Engineer: A loop histidine stands out among the many aromatic side chains at this site on MJ0888, a probable metallo-hydrolase from Methanococcales.

The target sequence is: MILKLNGYGYSSNSYLIIGKKNILIDPGTSGTFNILMEELERNGIKDIDLIINTHCHFDHTSADYLIEEYFNCPTIIEDKEVKHLKNGDEVTVSSLFGAKLNPPKEIIPLSEIEEELKSYGLEIIRTPGHTYGSISIIYENSLITGDTIFAYGVGRWDLPTGDVIQLRNSINLLERIANERNIDKLYPGHGEIGDRMAFSYAKLFI

The starting minibinder, 73 residues long, is: QKLTPKQEKNRQNFYVAFFFLEIEGQQLLGKMLHDMETAIANGGGKEDFRKVVRKFQKKFAALFEEFIDDVFQ

The predicted pose of the binder on its target:
């Protein structure tokens, strides 16, 4: 089961995978942390076992440390993104938000835990382009895409570590996987939950 | 030329507000195209397209007003 949370103001969408482990994908901004906590309580969520970031951008990650403090859980991010999250450097685009990223204390590189995530039903796909360490996640018949592809658009490729060729290739890869696995839903980092028509709309923008 | 503190704040707000305007604007345009395609697939004509256009004219206007308010707080 995937629960859509957050997505208010300048925050990314957050997603909670409820299953063998409670896994929070992209906690969003610290400015919407209280809203996220109210949503978790309203849904009866007592614990978060893991945080996974789809990439290091501030609007997905700036609440990581608050979730960590409350639930005592580590943050997982793709290996290439670890240094950027840890340092709050220009790749996180935190300066655009007029803020300094306060990183979580316990960061686990994705490569160190990927097999364990698979045992929880999560399959990781490297989908660079929005950032060079961006990932997407397969869970059941659903695809959590971060900012690689939206229901009605695609992520930017012109920010630090962004690349239009990588993004196009990643979206093509996701389309092939979605067809092979009969993926029904896309859970993007911004906007509405989408479906496989997202791949058709992506061709208009990239 | 030097900006006042308020003008400098407006400039900082502009960049973050424009960042989100692009994300939301792109998706709003894609959603409009989806609704137009749906209207055609259902045998819709010129007036059905016009209804979609009128719907999204209101949505784009609201989006731009939010952007302006975000810049000039």
């Amino acid at each position: 089961m995937i629960l859509k949370l957050n997505g208010y103001g300048y925050s990314s969408n957050s997603y909670l995978i409820i299953g063998k482990k409670n896994i929070l994908i992209d906690p969003g901004t610290s400015g919407t942390f209280n809203i996220l906590m109210e949503e978790l309580e309203r849904n009866g969520i007592k614990d978060i076992d893991l945080i996974i970031n789809t990439h290091c951008h501030f609007d997905h990650t700036s609440a990581d440390y608050l979730i960590e403090e409350y639930f005592n859980c580590p943050t997982i991010i793709e290996d290439k993104e670890v240094k950027h999250l840890k340092n709050g450097d220009e790749v996180t685009v935190s300066s655009l938000f007029g803020a300094k990223l306060n990183p979580p204390k316990e960061i686990i590189p994705l490569s160190e835990i990927e097999e364990e995530l698979k045992s929880y039903g999560l399959e990781i796909i490297r989908t660079p382009g929005h950032t060079y360490g961006s990932i997407s996640i397969i869970y059941e018949n659903s695809l959590i895409t971060g900012d690689t592809i939206f229901a009605y658009g695609v992520g930017r490729w012109d920010l630090p570590t962004g690349d239009v060729i990588q993004l196009r290739n990643s979206i093509n890869l996701l389309e092939r996987i979605a067809n092979e696995r009969n993926i029904d839903k896309l859970y993007p980092g911004h906007g509405e939950i989408g479906d496989r028509m997202a791949f058709s709309y992506a061709k208009l923008f990239i | 030329q030097k900006l006042t503190p308020k003008q400098e704040k407006n400039r900082q707000n502009f960049y973050v507000a424009f960042f989100f305007l692009e994300i939301e604007g792109q998706q709003l345009l894609g959603k409009m195209l989806h609704d137009m395609e749906t209207a055609i697939a259902n045998g819709g004509g010129k007036e059905d397209f016009r209804k979609v256009v009128r719907k999204f004219q209101k949505k784009f206007a609201a989006l731009f007003e939010e952007f302006i308010d975000d810049v000039f707080q």

How do they meet?

Analyst: Every structure and binding change here comes from a prediction model, with nothing measured in a laboratory. The binder's first helix runs from target Y10, L96 and F97, past that histidine, H190, to target Y201, L204 and F205. From the second helix, binder D70 hydrogen-bonds to target Y10.

Engineer: With that as the incumbent, what does the binder replacement Q26Y do?

Analyst: It is predicted to be severely damaging. Midway along the first helix, glutamine lies against target G153 and F205 and hydrogen-bonds to the backbone of V154. Tyrosine keeps only the F205 contact, probably because its rigid ring cannot approach the backbone as a slender amide can.

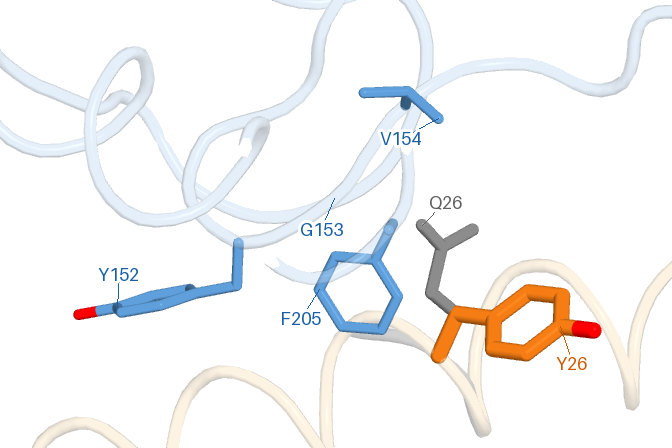
Q26Y near target G153, V154 and F205, with the old side chain gray, the new one orange and target residues blue. Throughout, dashed lines are the polar contacts of just the one model drawn; the text follows the consensus of the predictions, so the two can differ.

Engineer: What about V16S, I23Q and L29F together?

Analyst: That design is predicted to be damaging. Binder Q23 adds contact with target F150 and a hydrogen bond to H190, and binder F29 settles against target F205. However, serine loses valine's packing against target Y10 and F97, and binder F20 also leaves that phenylalanine. The lost nonpolar contact may outweigh the gains, though the three effects cannot be separated.

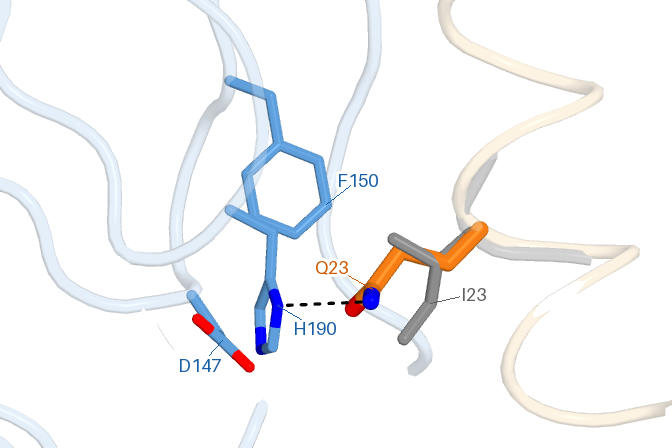
I23Q beside target D147, F150 and H190.

Engineer: And H34M, farther along the helix?

Analyst: It is predicted to be tolerated, with essentially no change, so the incumbent stays. Histidine touches target Y152 and Y201 and hydrogen-bonds to the latter. Methionine only rests against Y201, which suggests that the hydrogen bond is dispensable.

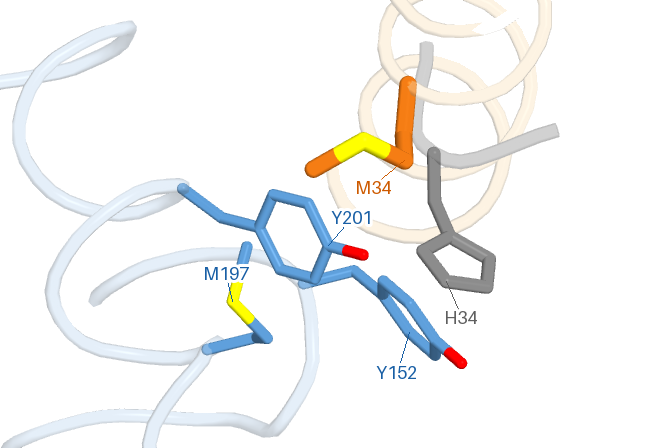
H34M with target Y152, M197 and Y201.

Engineer: How does E22D fare?

Analyst: The shorter acid is predicted to be damaging. Glutamate forms a salt bridge with target R156, which aspartate scarcely reaches. Despite some new contacts nearby, binder F19 loses target L159, and binder Q27 loses target F150 and its hydrogen bond to H190. Keeping the charge without the length apparently unsettles the neighbours.

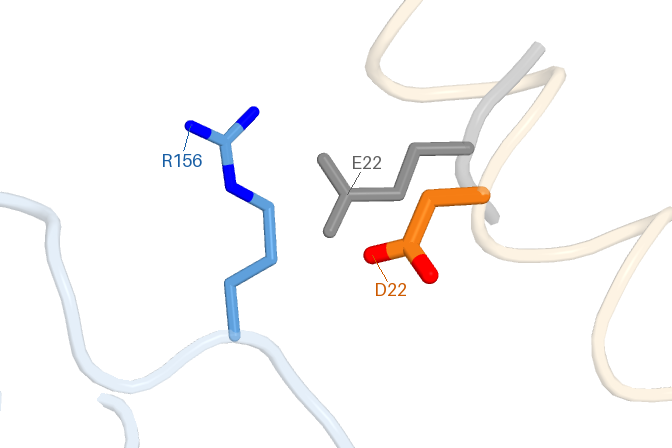
E22D next to target R156.

Engineer: What happens with V16L?

Analyst: This replacement is predicted to be advantageous, and the design becomes the incumbent. Valine meets target Y10 and F97; leucine keeps both and also reaches L96. Its extra carbon likely lets it cover more of this hydrophobic patch.

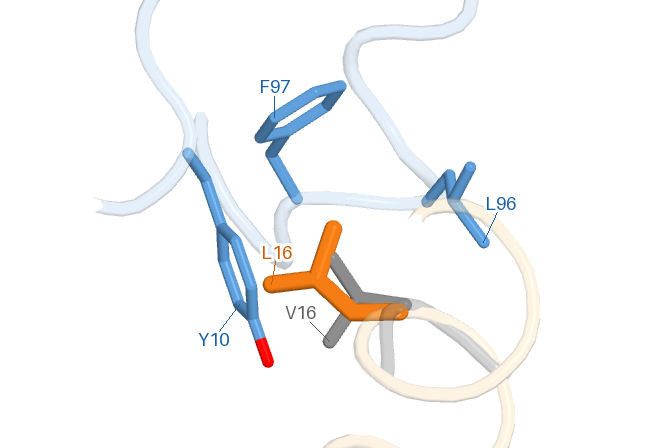
V16L among target Y10, L96 and F97.

Engineer: Carrying L16 forward, what about K31Y?

Analyst: It is predicted to be damaging. Both side chains lie against target Y152, but lysine's salt bridge to target E192 gives way to packing and a hydrogen bond from an uncharged residue. Binder F19, F20 and Q27 each lose a contact, although others form. A positive charge seems the better partner for that glutamate.

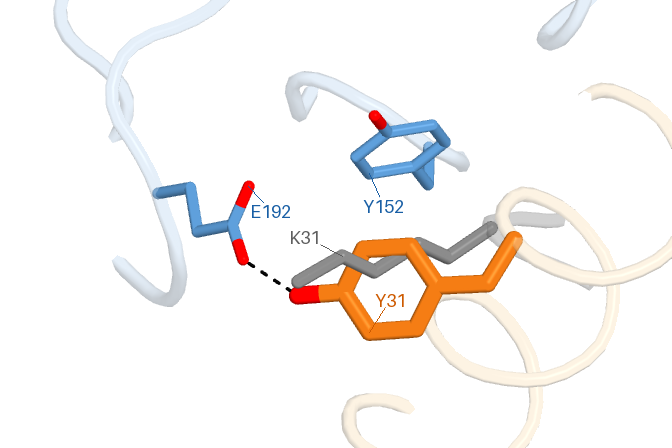
K31Y beside target Y152 and E192.

Engineer: And E66K, on the second helix?

Analyst: The charge reversal is predicted to be tolerated, leaving the design level with the incumbent, and is not kept. Glutamate has no lasting target contact, and lysine only grazes target Y10. Binder I23 picks up target F150, to no evident benefit.

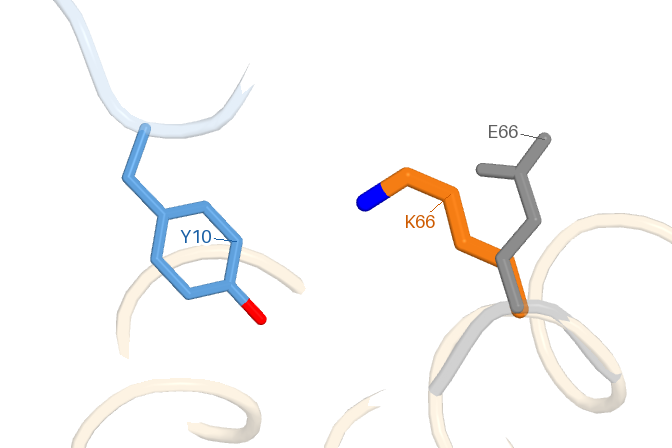
E66K near target Y10.

Engineer: What does I23M do?

Analyst: It too is predicted to be tolerated, with no real change, and the incumbent stands. Isoleucine contacts target H190, while flexible methionine spans both H190 and F150. Meanwhile binder E22 stops packing against target R156, so gain and loss may cancel.

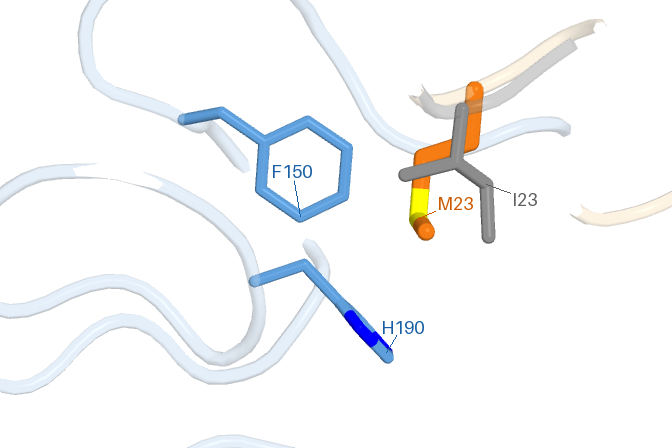
I23M with target F150 and H190.

Engineer: How about A17K, Q27E and L33F?

Analyst: Together they are predicted to be damaging. Binder K17 gains packing against target Y10, and binder F33 against target Y201. But where Q27 touches target F150 and Y152 and hydrogen-bonds to the H190 backbone, glutamate keeps only Y152 and sits near the target's negative E192. Binder F19, F20 and H34 also shed contacts. Repulsion and the missing hydrogen bond are plausible causes, though Q27E is not isolated.

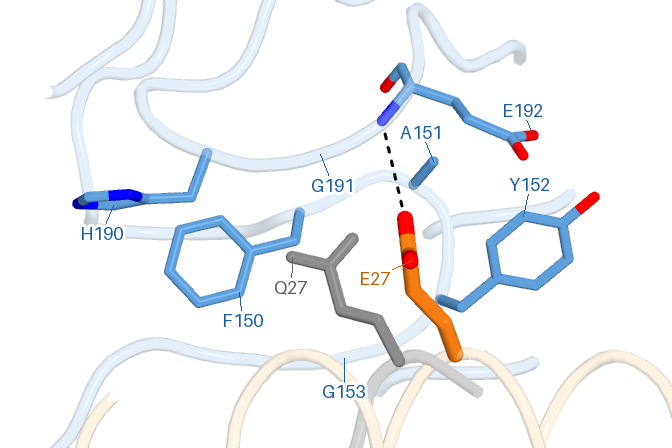
Q27E among target F150, Y152, H190 and E192.

Engineer: What about L16K, E37S and D70S?

Analyst: This design is predicted to be strongly damaging. Lysine still touches target Y10 and F97, but loses L96 and brings a charge to a hydrophobic patch. Binder S70 gives up aspartate's hydrogen bond and packing with target Y10, and binder S37 loses a faint touch on target Y201. Weakening the region around Y10 from both helices may explain the drop.

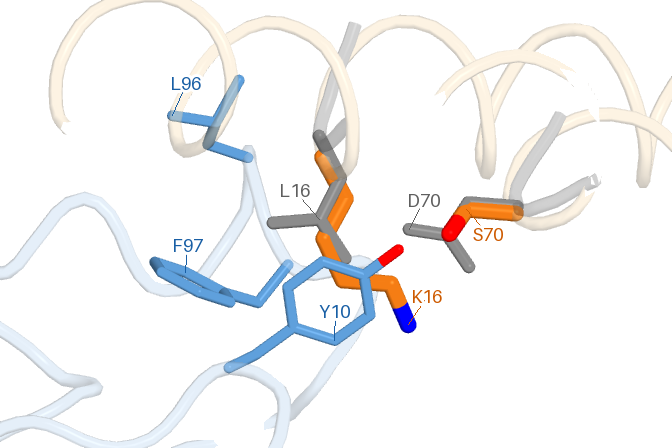
L16K and D70S near target Y10, L96 and F97.

Engineer: And F19M, Q26R and E37R?

Analyst: The combination is predicted to be very damaging. Binder F19 contacts target L96, R156 and L159, whereas methionine meets L96 and F97. Binder R26 loses glutamine's backbone hydrogen bond and only skims the surface, and position 37 remains marginal. Blame cannot be assigned, but the loss at 26 echoes Q26Y.

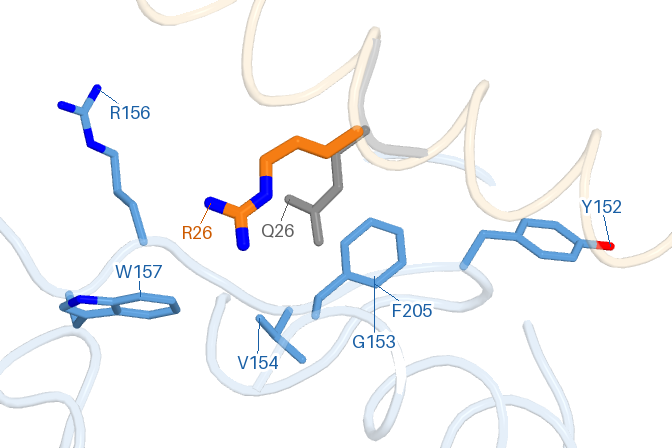
Q26R near target G153, V154, W157 and F205.

Engineer: What comes of combining I23M, E37L and E66K?

Analyst: That is predicted to be advantageous, and all three enter the incumbent. Methionine again adds target F150 to H190, while binder E22 loosens from target R156. Binder K66 brushes target Y10, and binder L37 loses glutamate's slight contact with target Y201. Since I23M and E66K are each neutral alone, the gain may come from E37L or from the combination; the contacts do not explain it.

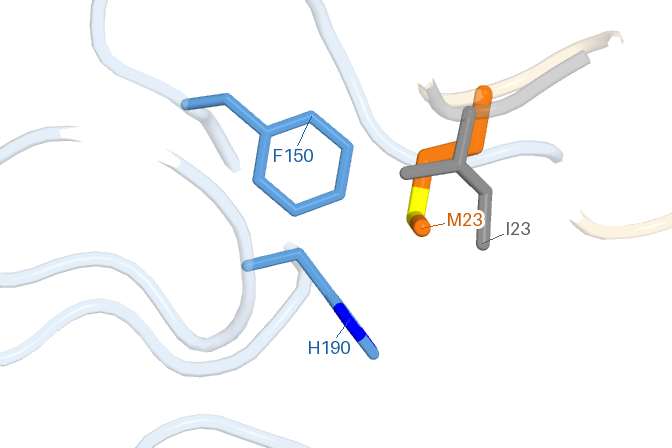
I23M alongside target F150 and H190.

Engineer: From there, what about E22D, M23F and K31T?

Analyst: They are predicted to be severely damaging. The binder cannot be placed reliably, so its new contacts are unknown. In the incumbent, binder E22 grazes target R156, binder M23 lies on target F150 and H190, and binder K31 pairs with target E192. Threonine cannot make that salt bridge, which may contribute.

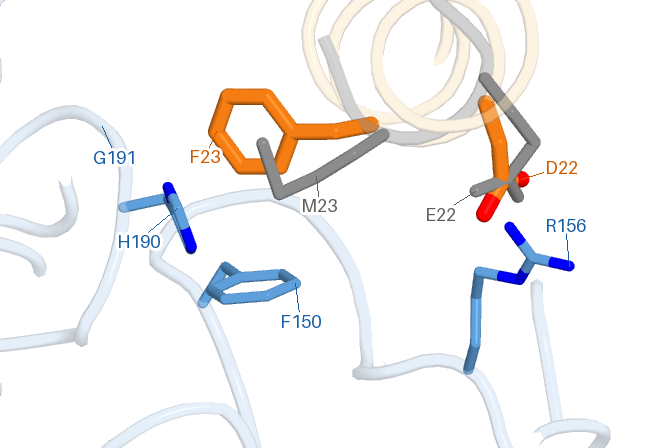
M23F and E22D with target F150, R156 and H190.

Engineer: And L16E, Q27G and K31Q?

Analyst: This set is also predicted to be highly damaging, again without a trustworthy arrangement of the complex. It puts an acid where leucine covers the hydrophobic patch, removes the amide that bonds to target H190, and neutralizes the partner of target E192. Glycine also tends to destabilize helices. Any of these could matter.

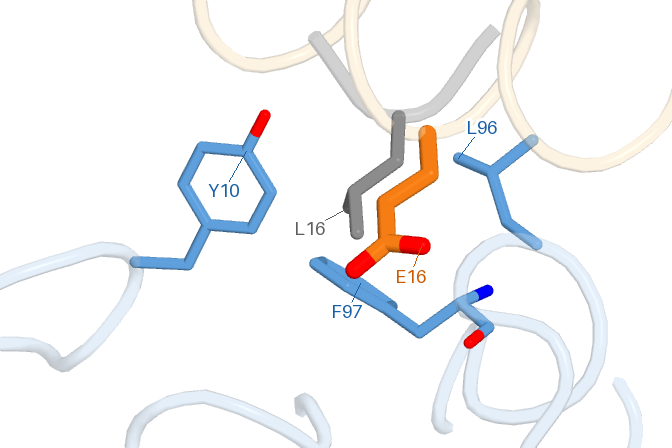
L16E with target Y10, L96 and F97.

Engineer: What do T4S, E22P and L33A do?

Analyst: They are predicted to be advantageous and are carried forward. Position 4, in a binder loop, has no stable target contact either way. Proline drops glutamate's faint contact with target R156, and alanine, like the incumbent's leucine, only brushes target L204. The backbone of binder F19 gains a hydrogen bond to target R156. Proline lacks a backbone NH and might free a nearby helix carbonyl for that arginine, but no single replacement can be credited.

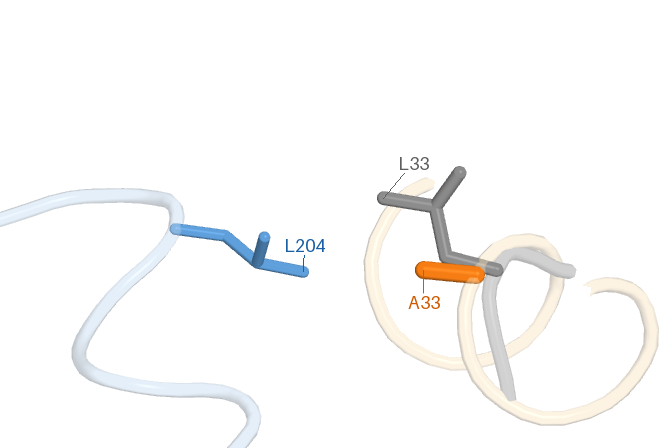
L33A beside target L204.

Engineer: How about L16Y, F20R and D70Y?

Analyst: That design is predicted to be heavily damaging. Binder R20 gains a salt bridge to target D59 but loses phenylalanine's contact with F97. Binder Y16 trades target L96 and F97 for F58, and binder Y70 touches target Y10 without aspartate's hydrogen bond. Binder F19 also leaves target L96, and binder Q27 loses its bond to target H190. The new contacts apparently cannot make up for these losses.

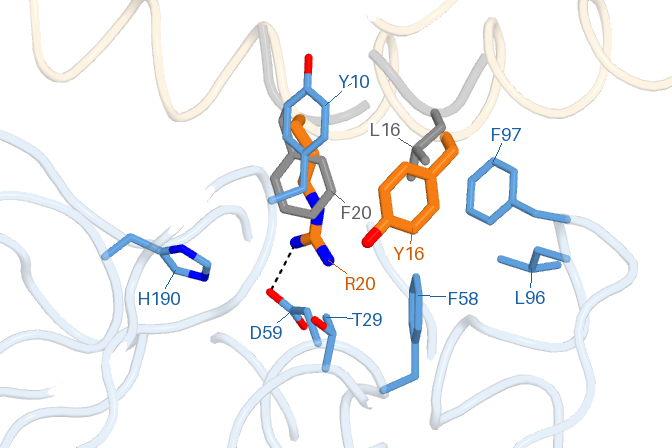
F20R and L16Y among target Y10, F58, D59, L96 and F97.

Engineer: Which design is best overall?

Analyst: The one carrying T4S, V16L, E22P, I23M, L33A, E37L and E66K, which is predicted to bind far better than the start.

Its sequence is: QKLSPKQEKNRQNFYLAFFFLPMEGQQLLGKMAHDMLTAIANGGGKEDFRKVVRKFQKKFAALFEKFIDDVFQ

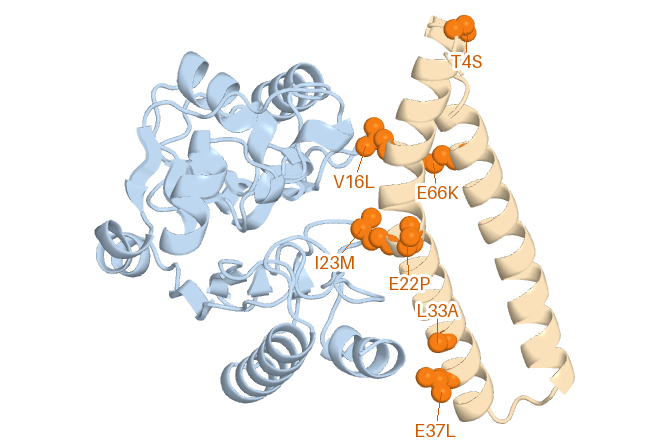
The whole final complex, with the target pale blue, the binder pale orange and side chains that differ from the start as orange spheres.

Engineer: So what does this target want from a binder?

Analyst: The predictions favor a helix that combines hydrophobic coverage with precisely placed polar groups. Binder L16, F19 and F20 cover the patch around target Y10, L96 and F97, and binder M23 spans target F150 and H190. Glutamines at binder 26 and 27 hydrogen-bond to the target backbone at V154 and H190. Binder K31 pairs with target E192, binder D70 bonds to target Y10, and the backbone of binder F19 engages target R156. Binder positions 34 and 66 appear more forgiving.

The predictions disfavor tyrosine at 26 or 31 and aspartate at 22. On the less direct evidence of combined replacements, they also argue against polar or charged residues at 16, arginine at 20 or 26, and losing the amide at 27.